Interviewer: The site on this thiamine-binding protein domain-containing protein from Streptosporangiaceae sets a helix beside strands, mixing oily side chains with polar groups. How can a minibinder cover such a surface and repay the cost of displacing its water?

The target sequence is: MDTFDVILVARSNLDLAPEKFERQVAMIRPLMDWDAAASTWWSRLSGSRPQHVTEVINTLFEAARVYGTTVTVQLVPAQEMDRAATPD

The starting binder is: GFKITFEVPSSVSEKAKLLFYADALNAGLKLDASLAEELKEAVEKKGEEAAVKILEKIIEAYKSKGYKAELSDDRIYIEELN

Here is the predicted structure of the unmutated complex.
Amino acid sequence: MDTFDVILVARSNLDLAPEKFERQVAMIRPLMDWDAAASTWWSRLSGSRPQHVTEVINTLFEAARVYGTTVTVQLVPAQEMDRAATPD
Amino acid sequence: GFKITFEVPSSVSEKAKLLFYADALNAGLKLDASLAEELKEAVEKKGEEAAVKILEKIIEAYKSKGYKAELSDDRIYIEELN
Repeated sequence: MDTFDVILVARSNLDLAPEKFERQVAMIRPLMDWDAAASTWWSRLSGSRPQHVTEVINTLFEAARVYGTTVTVQLVPAQEMDRAATPD
Repeated sequence: GFKITFEVPSSVSEKAKLLFYADALNAGLKLDASLAEELKEAVEKKGEEAAVKILEKIIEAYKSKGYKAELSDDRIYIEELN
């Protein structure tokens, strides 16, 4: 089966009252990893698990609707191990 | 408002791209689930040309609701303007 990976990036909306900001984070945190250097939430999912991918997308787009979270969805080729091909 | 971008490289097959769009649009944006189901059925039963026409209908439906919506070979962009 040909597969791809799905890269999800979420940027928290900072223009929220503290309680609402906490609810935004509570919705996202179970699904994604926090990248402190980029100040974004990040996740890489396998396209071979489409039900999981759609569950995560559904929740993130709900966060975008309710809290104004910005969401990017990017498909990428499945990653191969190749130290010589590291981009520069 | 929200900004949502789908980016799909050309190295992903057209069939895989269209099926992903059908599932993702149905799951996430929920503007018109019947069109998303129609897209998936077209990819599976009618062929890629028919599926692309349904995808174009979905983009026009977003535009008619006031979204900024753009479709190209490698990208879908949806932005709520309000």

Designer: Each candidate tests that by mutating the template, meaning the best binder so far. All structures and binding effects here are inferred by computation, not observed.

Interviewer: What comes of F6W with A27H?

Designer: The modelled interface deteriorates sharply. In the template, F6 on the binder's first strand rests against target F61 and V73, while its loop residue A27 meets target T54. The candidate has no reliable placement. Both side chains grow, so crowding is plausible, but neither can be singled out.

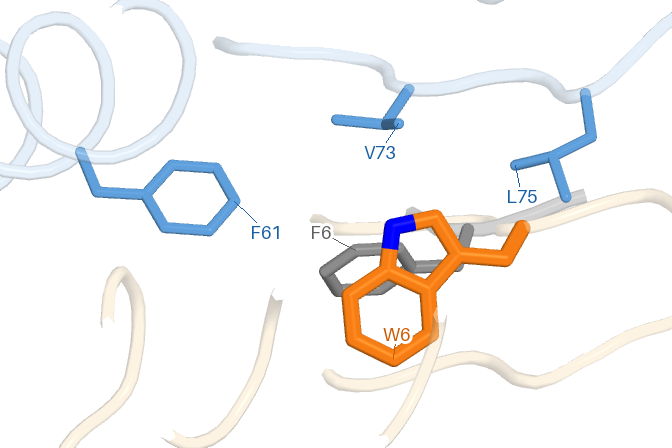
F6W beside target F61, V73 and L75, with the old side chain gray, the new one orange and target residues blue. Throughout, dashed lines are the polar contacts of just the one model drawn; only those that persist from model to model count as bonds in the text.

Interviewer: And G1S, at the binder's tip?

Designer: Predicted binding is essentially unchanged. Glycine grazes target G68, and serine only brushes that residue and target A64, so its hydroxyl seems to add little. The template stays.

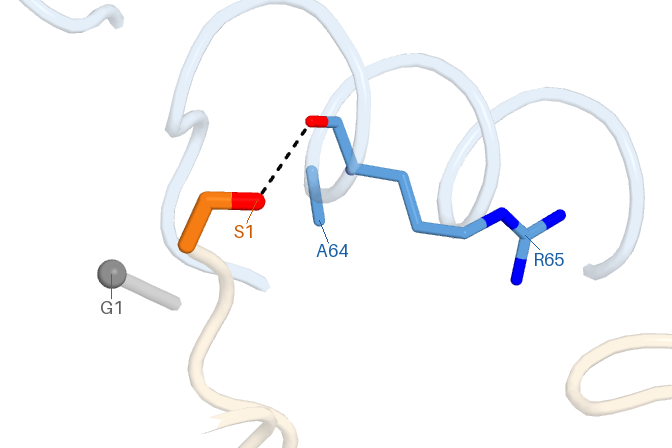
G1S near target A64 and R65.

Interviewer: How about F20M with K30H?

Designer: The pair is predicted to diminish binding. F20, on the binder's first helix, lies against target F4, V6, I57, V73 and L75, and binder K30 hydrogen-bonds from a loop to target N58. Losing the broad ring or that bond could matter, but the new arrangement is too uncertain to tell.

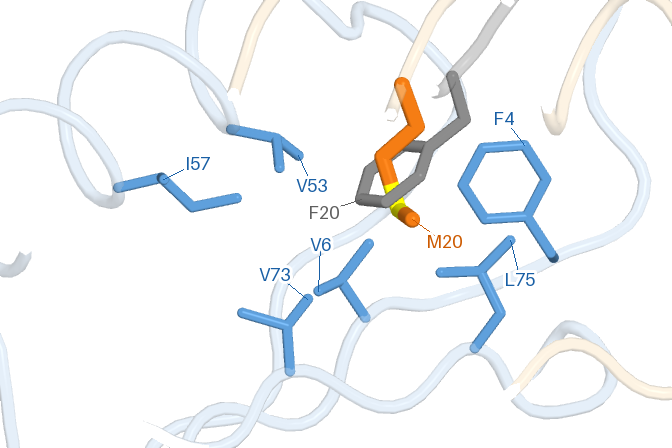
F20M among target F4, V6, I57, V73 and L75.

Interviewer: What about I4M with D23G?

Designer: The modelled interface deteriorates, leaving no trustworthy pose. The binder's strand residue I4 normally touches target F61, and its helical D23 touches target T54. Methionine gives up the branching that suits strands, and glycine can loosen helices, so either might contribute.

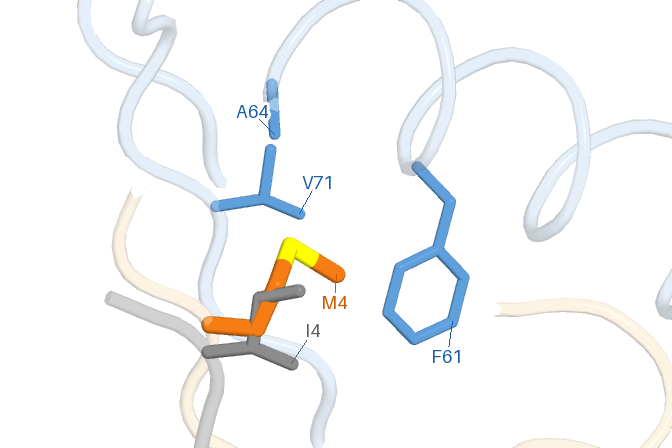
I4M alongside target F61, A64 and V71.

Interviewer: Suppose F20M comes with D23E.

Designer: That is also predicted to diminish binding, and the new contacts are unresolved. Glutamate keeps the charge beside target T54 but lengthens the side chain. With F20M shared by two setbacks, suspicion falls on the missing ring, though that mutation never appears alone.

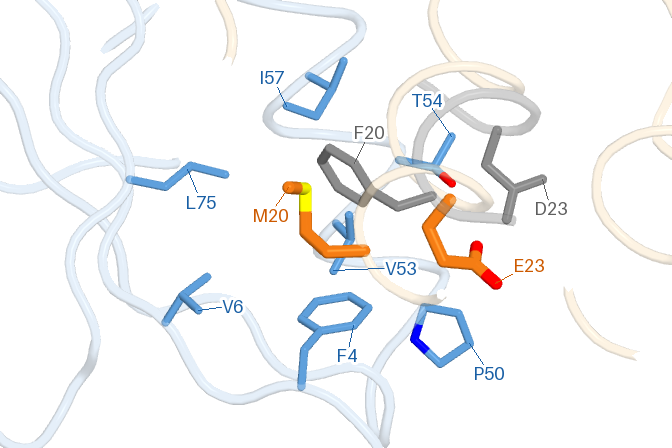
F20M and D23E with target F4, V6, T54, I57 and L75.

Interviewer: What does A27S do?

Designer: The modelled interface holds level. Alanine sits against target T54, whereas serine just skims target T54 and N58. A small polar group appears tolerable here without being useful, so the template keeps alanine.

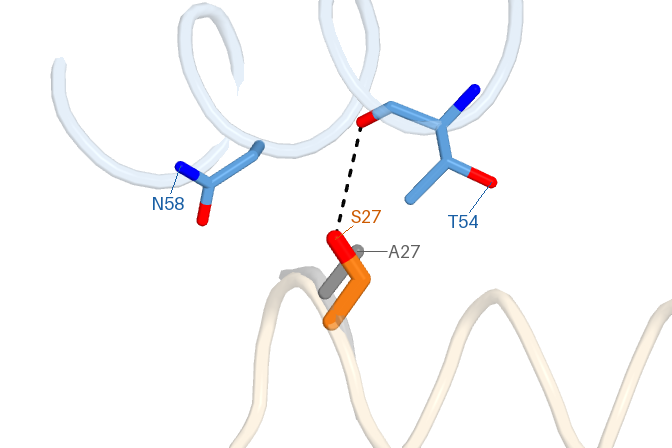
A27S next to target T54 and N58.

Interviewer: And V8W together with A27Q?

Designer: They are predicted to diminish binding. The binder's strand residue V8 leans on target L75, and its A27 on target T54. Tryptophan may be too bulky or glutamine too costly to bury, but no dependable structure emerges to decide.

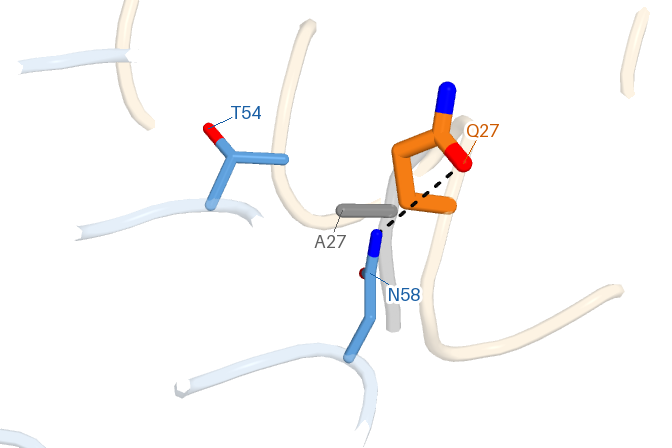
A27Q beside target T54 and N58.

Interviewer: How do F2M and F6L fare?

Designer: The modelled interface improves, and this candidate becomes the template. In the binder's opening loop, M2 keeps the contact with target A64 and adds target R65. Binder L6 retains target V73 but leaves target F61. Nearby, binder I4 gains target V71, and binder T5 and E7 gain target T72, although binder F20 loses target F4, V6 and I57. Slimmer side chains may let the strands settle together, but the credit cannot be divided.

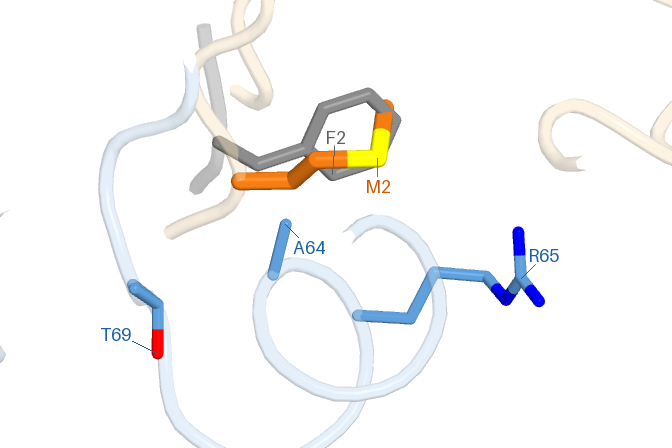
F2M near target A64, R65 and T69.

Interviewer: What follows from F20Q?

Designer: It is predicted to diminish binding greatly. Binder F20 still covers target V73 and L75 in the template, and with glutamine no convincing pose remains. This lone mutation suggests that a polar amide is a poor substitute for a ring against those oily residues.

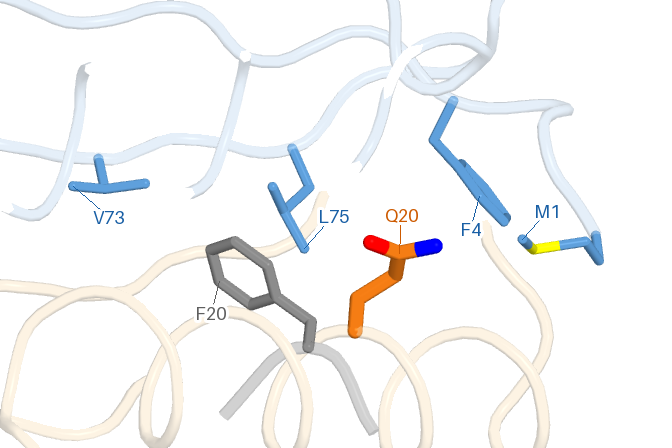
F20Q with target M1, F4, V73 and L75.

Interviewer: And E7S, on the first strand?

Designer: Predicted binding stays about the same. Binder E7 lies against target T72 and Q74 and hydrogen-bonds to the latter. Of these, serine keeps only the packing against target Q74, but the backbone hydrogen bonds to target V73 and L75 survive. Those seem to matter more. The template retains glutamate.

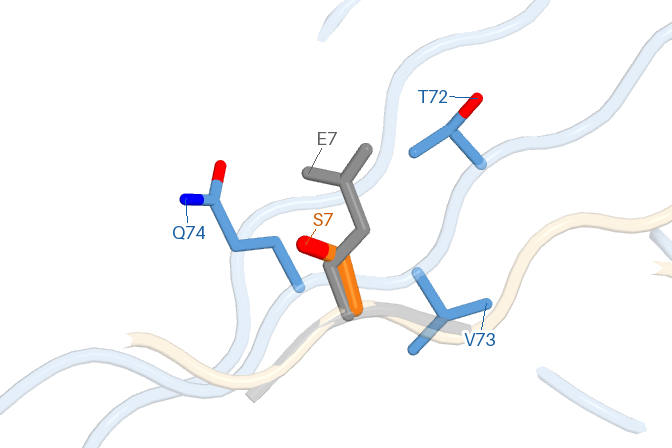
E7S opposite target T72, V73 and Q74.

Interviewer: What about E7P at the same position?

Designer: The modelled interface deteriorates severely, and the binder cannot be placed with confidence. Proline lacks a backbone amide hydrogen and bends strands, so it probably breaks the pairing with target V73 and L75 that both glutamate and serine support.

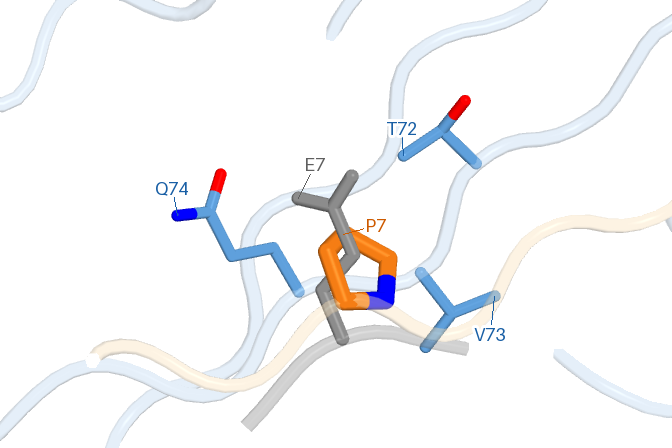
E7P opposite target T72, V73 and Q74.

Interviewer: What happens when G1S accompanies A16E?

Designer: The combination is predicted to boost binding, and both enter the template. Binder S1 only grazes target G68, as glycine does. On the binder's first helix, A16 hardly reaches target F4 and L75, whereas E16 settles against target F4, perhaps using the carbon stretch of its longer side chain. Since G1S alone is neutral on the starting template, A16E is the likelier contributor.

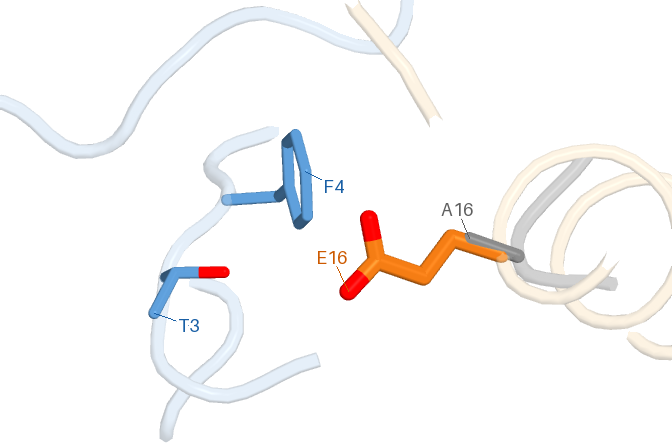
A16E beside target T3 and F4.

Interviewer: How about P9A with L19M?

Designer: The modelled interface improves, so both are carried forward. Just past the binder's strand, P9 only brushes target L75. Alanine forms a backbone hydrogen bond with that residue and rests on target V76, plausibly because it has the amide hydrogen proline lacks. Binder position 19, in the helix, has no lasting target contact as either residue, though an indirect contribution remains possible.

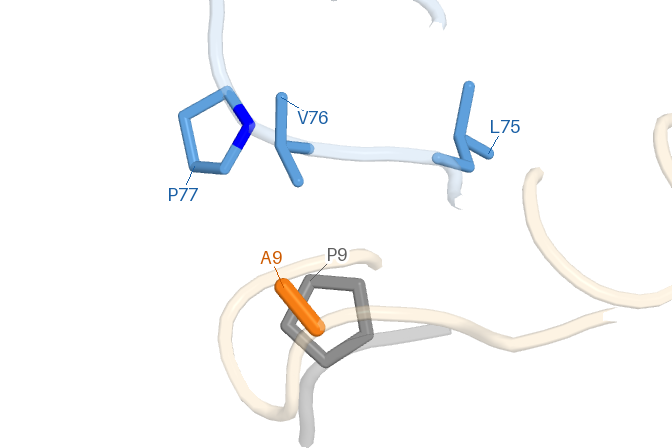
P9A alongside target L75, V76 and P77.

Interviewer: And S11L, in the same loop?

Designer: It makes no appreciable difference to predicted binding. Leucine lies against target P77, which serine scarcely reaches, and the contacts do not explain why that brings no gain. The template keeps serine.

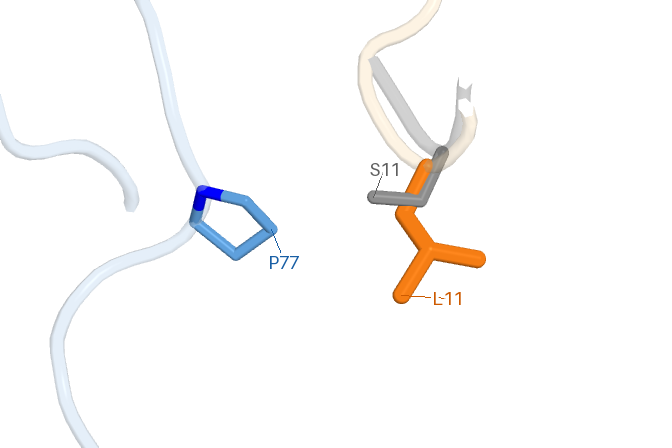
S11L near target P77.

Interviewer: What does A27M bring?

Designer: It is predicted to boost binding and joins the template. Where alanine meets only target T54, methionine stretches along the target helix across T54, I57, N58 and F61. Binder G28 also gains a hydrogen bond from its backbone to target N58, and binder K3 comes against target T70. A long, flexible, nonpolar chain apparently fills space that alanine and serine leave open.

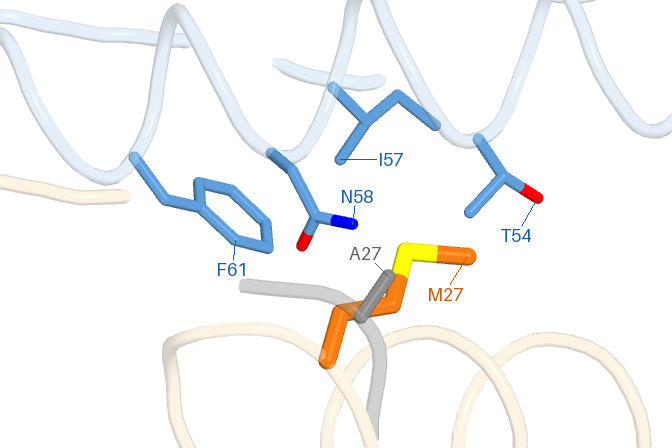
A27M with target T54, I57, N58 and F61.

Interviewer: What about M27Q with K45N?

Designer: The modelled interface deteriorates. Glutamine holds on to target T54 but loses target I57, N58 and F61. Position 45, on the binder's second helix, makes no persistent target contact before or after, so the visible loss is in the loop.

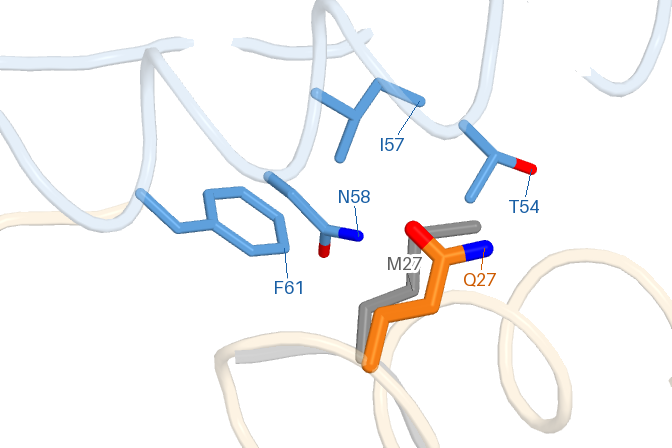
M27Q with target T54, I57, N58 and F61.

Interviewer: And M27Q paired with Y67F?

Designer: This pairing, too, is predicted to diminish binding. Binder Q27 again keeps only target T54, and binder G28 loses its bond to target N58, although binder V8 gains contact with target L75. Position 67, on the binder's second strand, has no regular target partner with or without its hydroxyl.

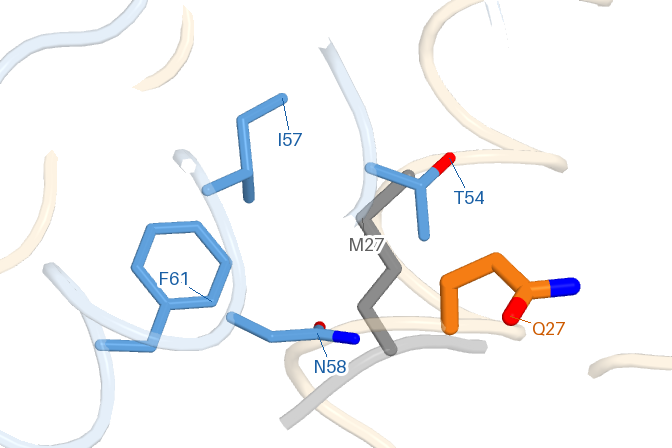
M27Q beside target T54, I57, N58 and F61.

Interviewer: What if M27Q comes with V43I?

Designer: Again the modelled interface deteriorates. Glutamine merely skims target T54, I57 and N58, while binder E7 gains a hydrogen bond to target Q74. Position 43, on the binder's second helix, forms no stable target contact either way. Similar results with different partner mutations implicate M27Q: glutamine has roughly methionine's length, but its amide probably prefers water to this patch.

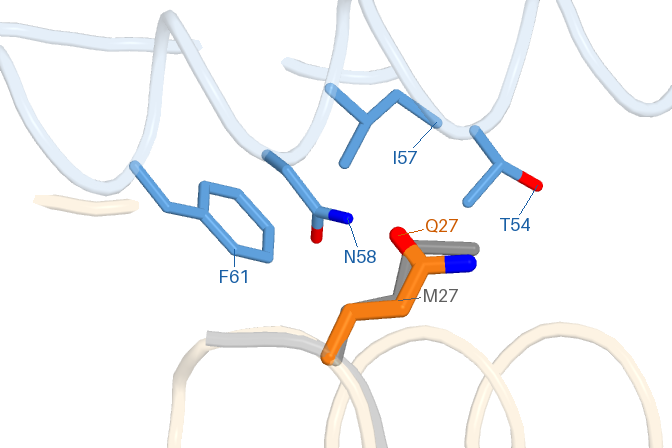
M27Q near target T54, I57, N58 and F61.

Interviewer: How does L29K turn out?

Designer: It is predicted to diminish binding. In the binder's loop, L29 rests on target F61, whereas lysine finds no consistent partner. Binder I4 also loses target A64, and binder G28 its bond to target N58. New contacts from binder V8 to target L75 and binder K30 to target R65 evidently fall short of compensating. A charged side chain seems ill suited to covering that ring.

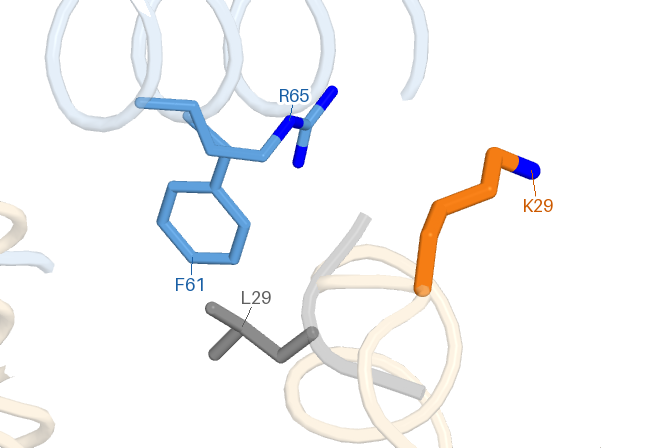
L29K beside target F61 and R65.

Interviewer: Which design comes out best overall?

Designer: The template carrying G1S, F2M, F6L, P9A, A16E, L19M and A27M. Together these mutations are predicted to boost binding greatly over the start, and the interface is modelled with confidence.

Its sequence is: SMKITLEVASSVSEKEKLMFYADALNMGLKLDASLAEELKEAVEKKGEEAAVKILEKIIEAYKSKGYKAELSDDRIYIEELN

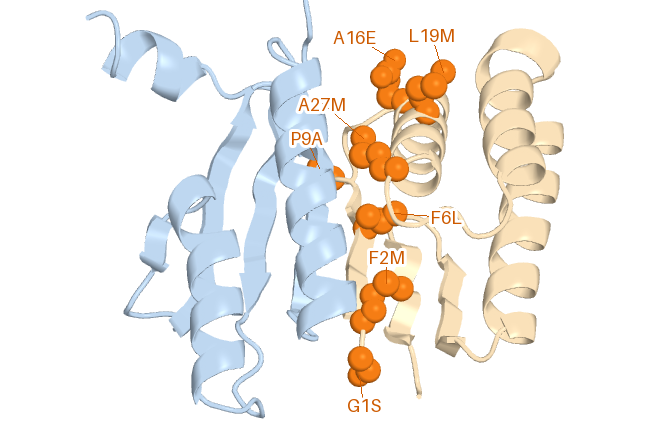
The whole final complex, with the target pale blue, the binder pale orange and side chains that differ from the start as orange spheres.

Interviewer: So what does this target want from a binder?

Designer: The predictions favor a strand that pairs with the target's own, with backbone hydrogen bonds from binder positions 3, 5, 7 and 9 to target V71, V73 and L75. Glutamate or serine serves at binder position 7, and alanine fits at 9. Proline is best avoided at 7, and probably at 9 as well.

Around that strand, they favor nonpolar side chains: binder M2 on target A64, binder I4 on target F61 and A64, binder L6 on target V73, and the ring of binder F20 over target V73 and L75. Binder V12 and E16 cover target F4. Against the target helix, the preference is for long, flexible methionine at binder position 27 and leucine at 29, with the backbone of binder G28 bonding to target N58 and R65.

They disfavor glutamine in place of binder F20 or M27, and lysine in place of binder L29. Tryptophan at binder position 6 or 8 is also suspect, though it appears only alongside other mutations. Extra contact at the rim, as at binder position 11, need not raise predicted affinity.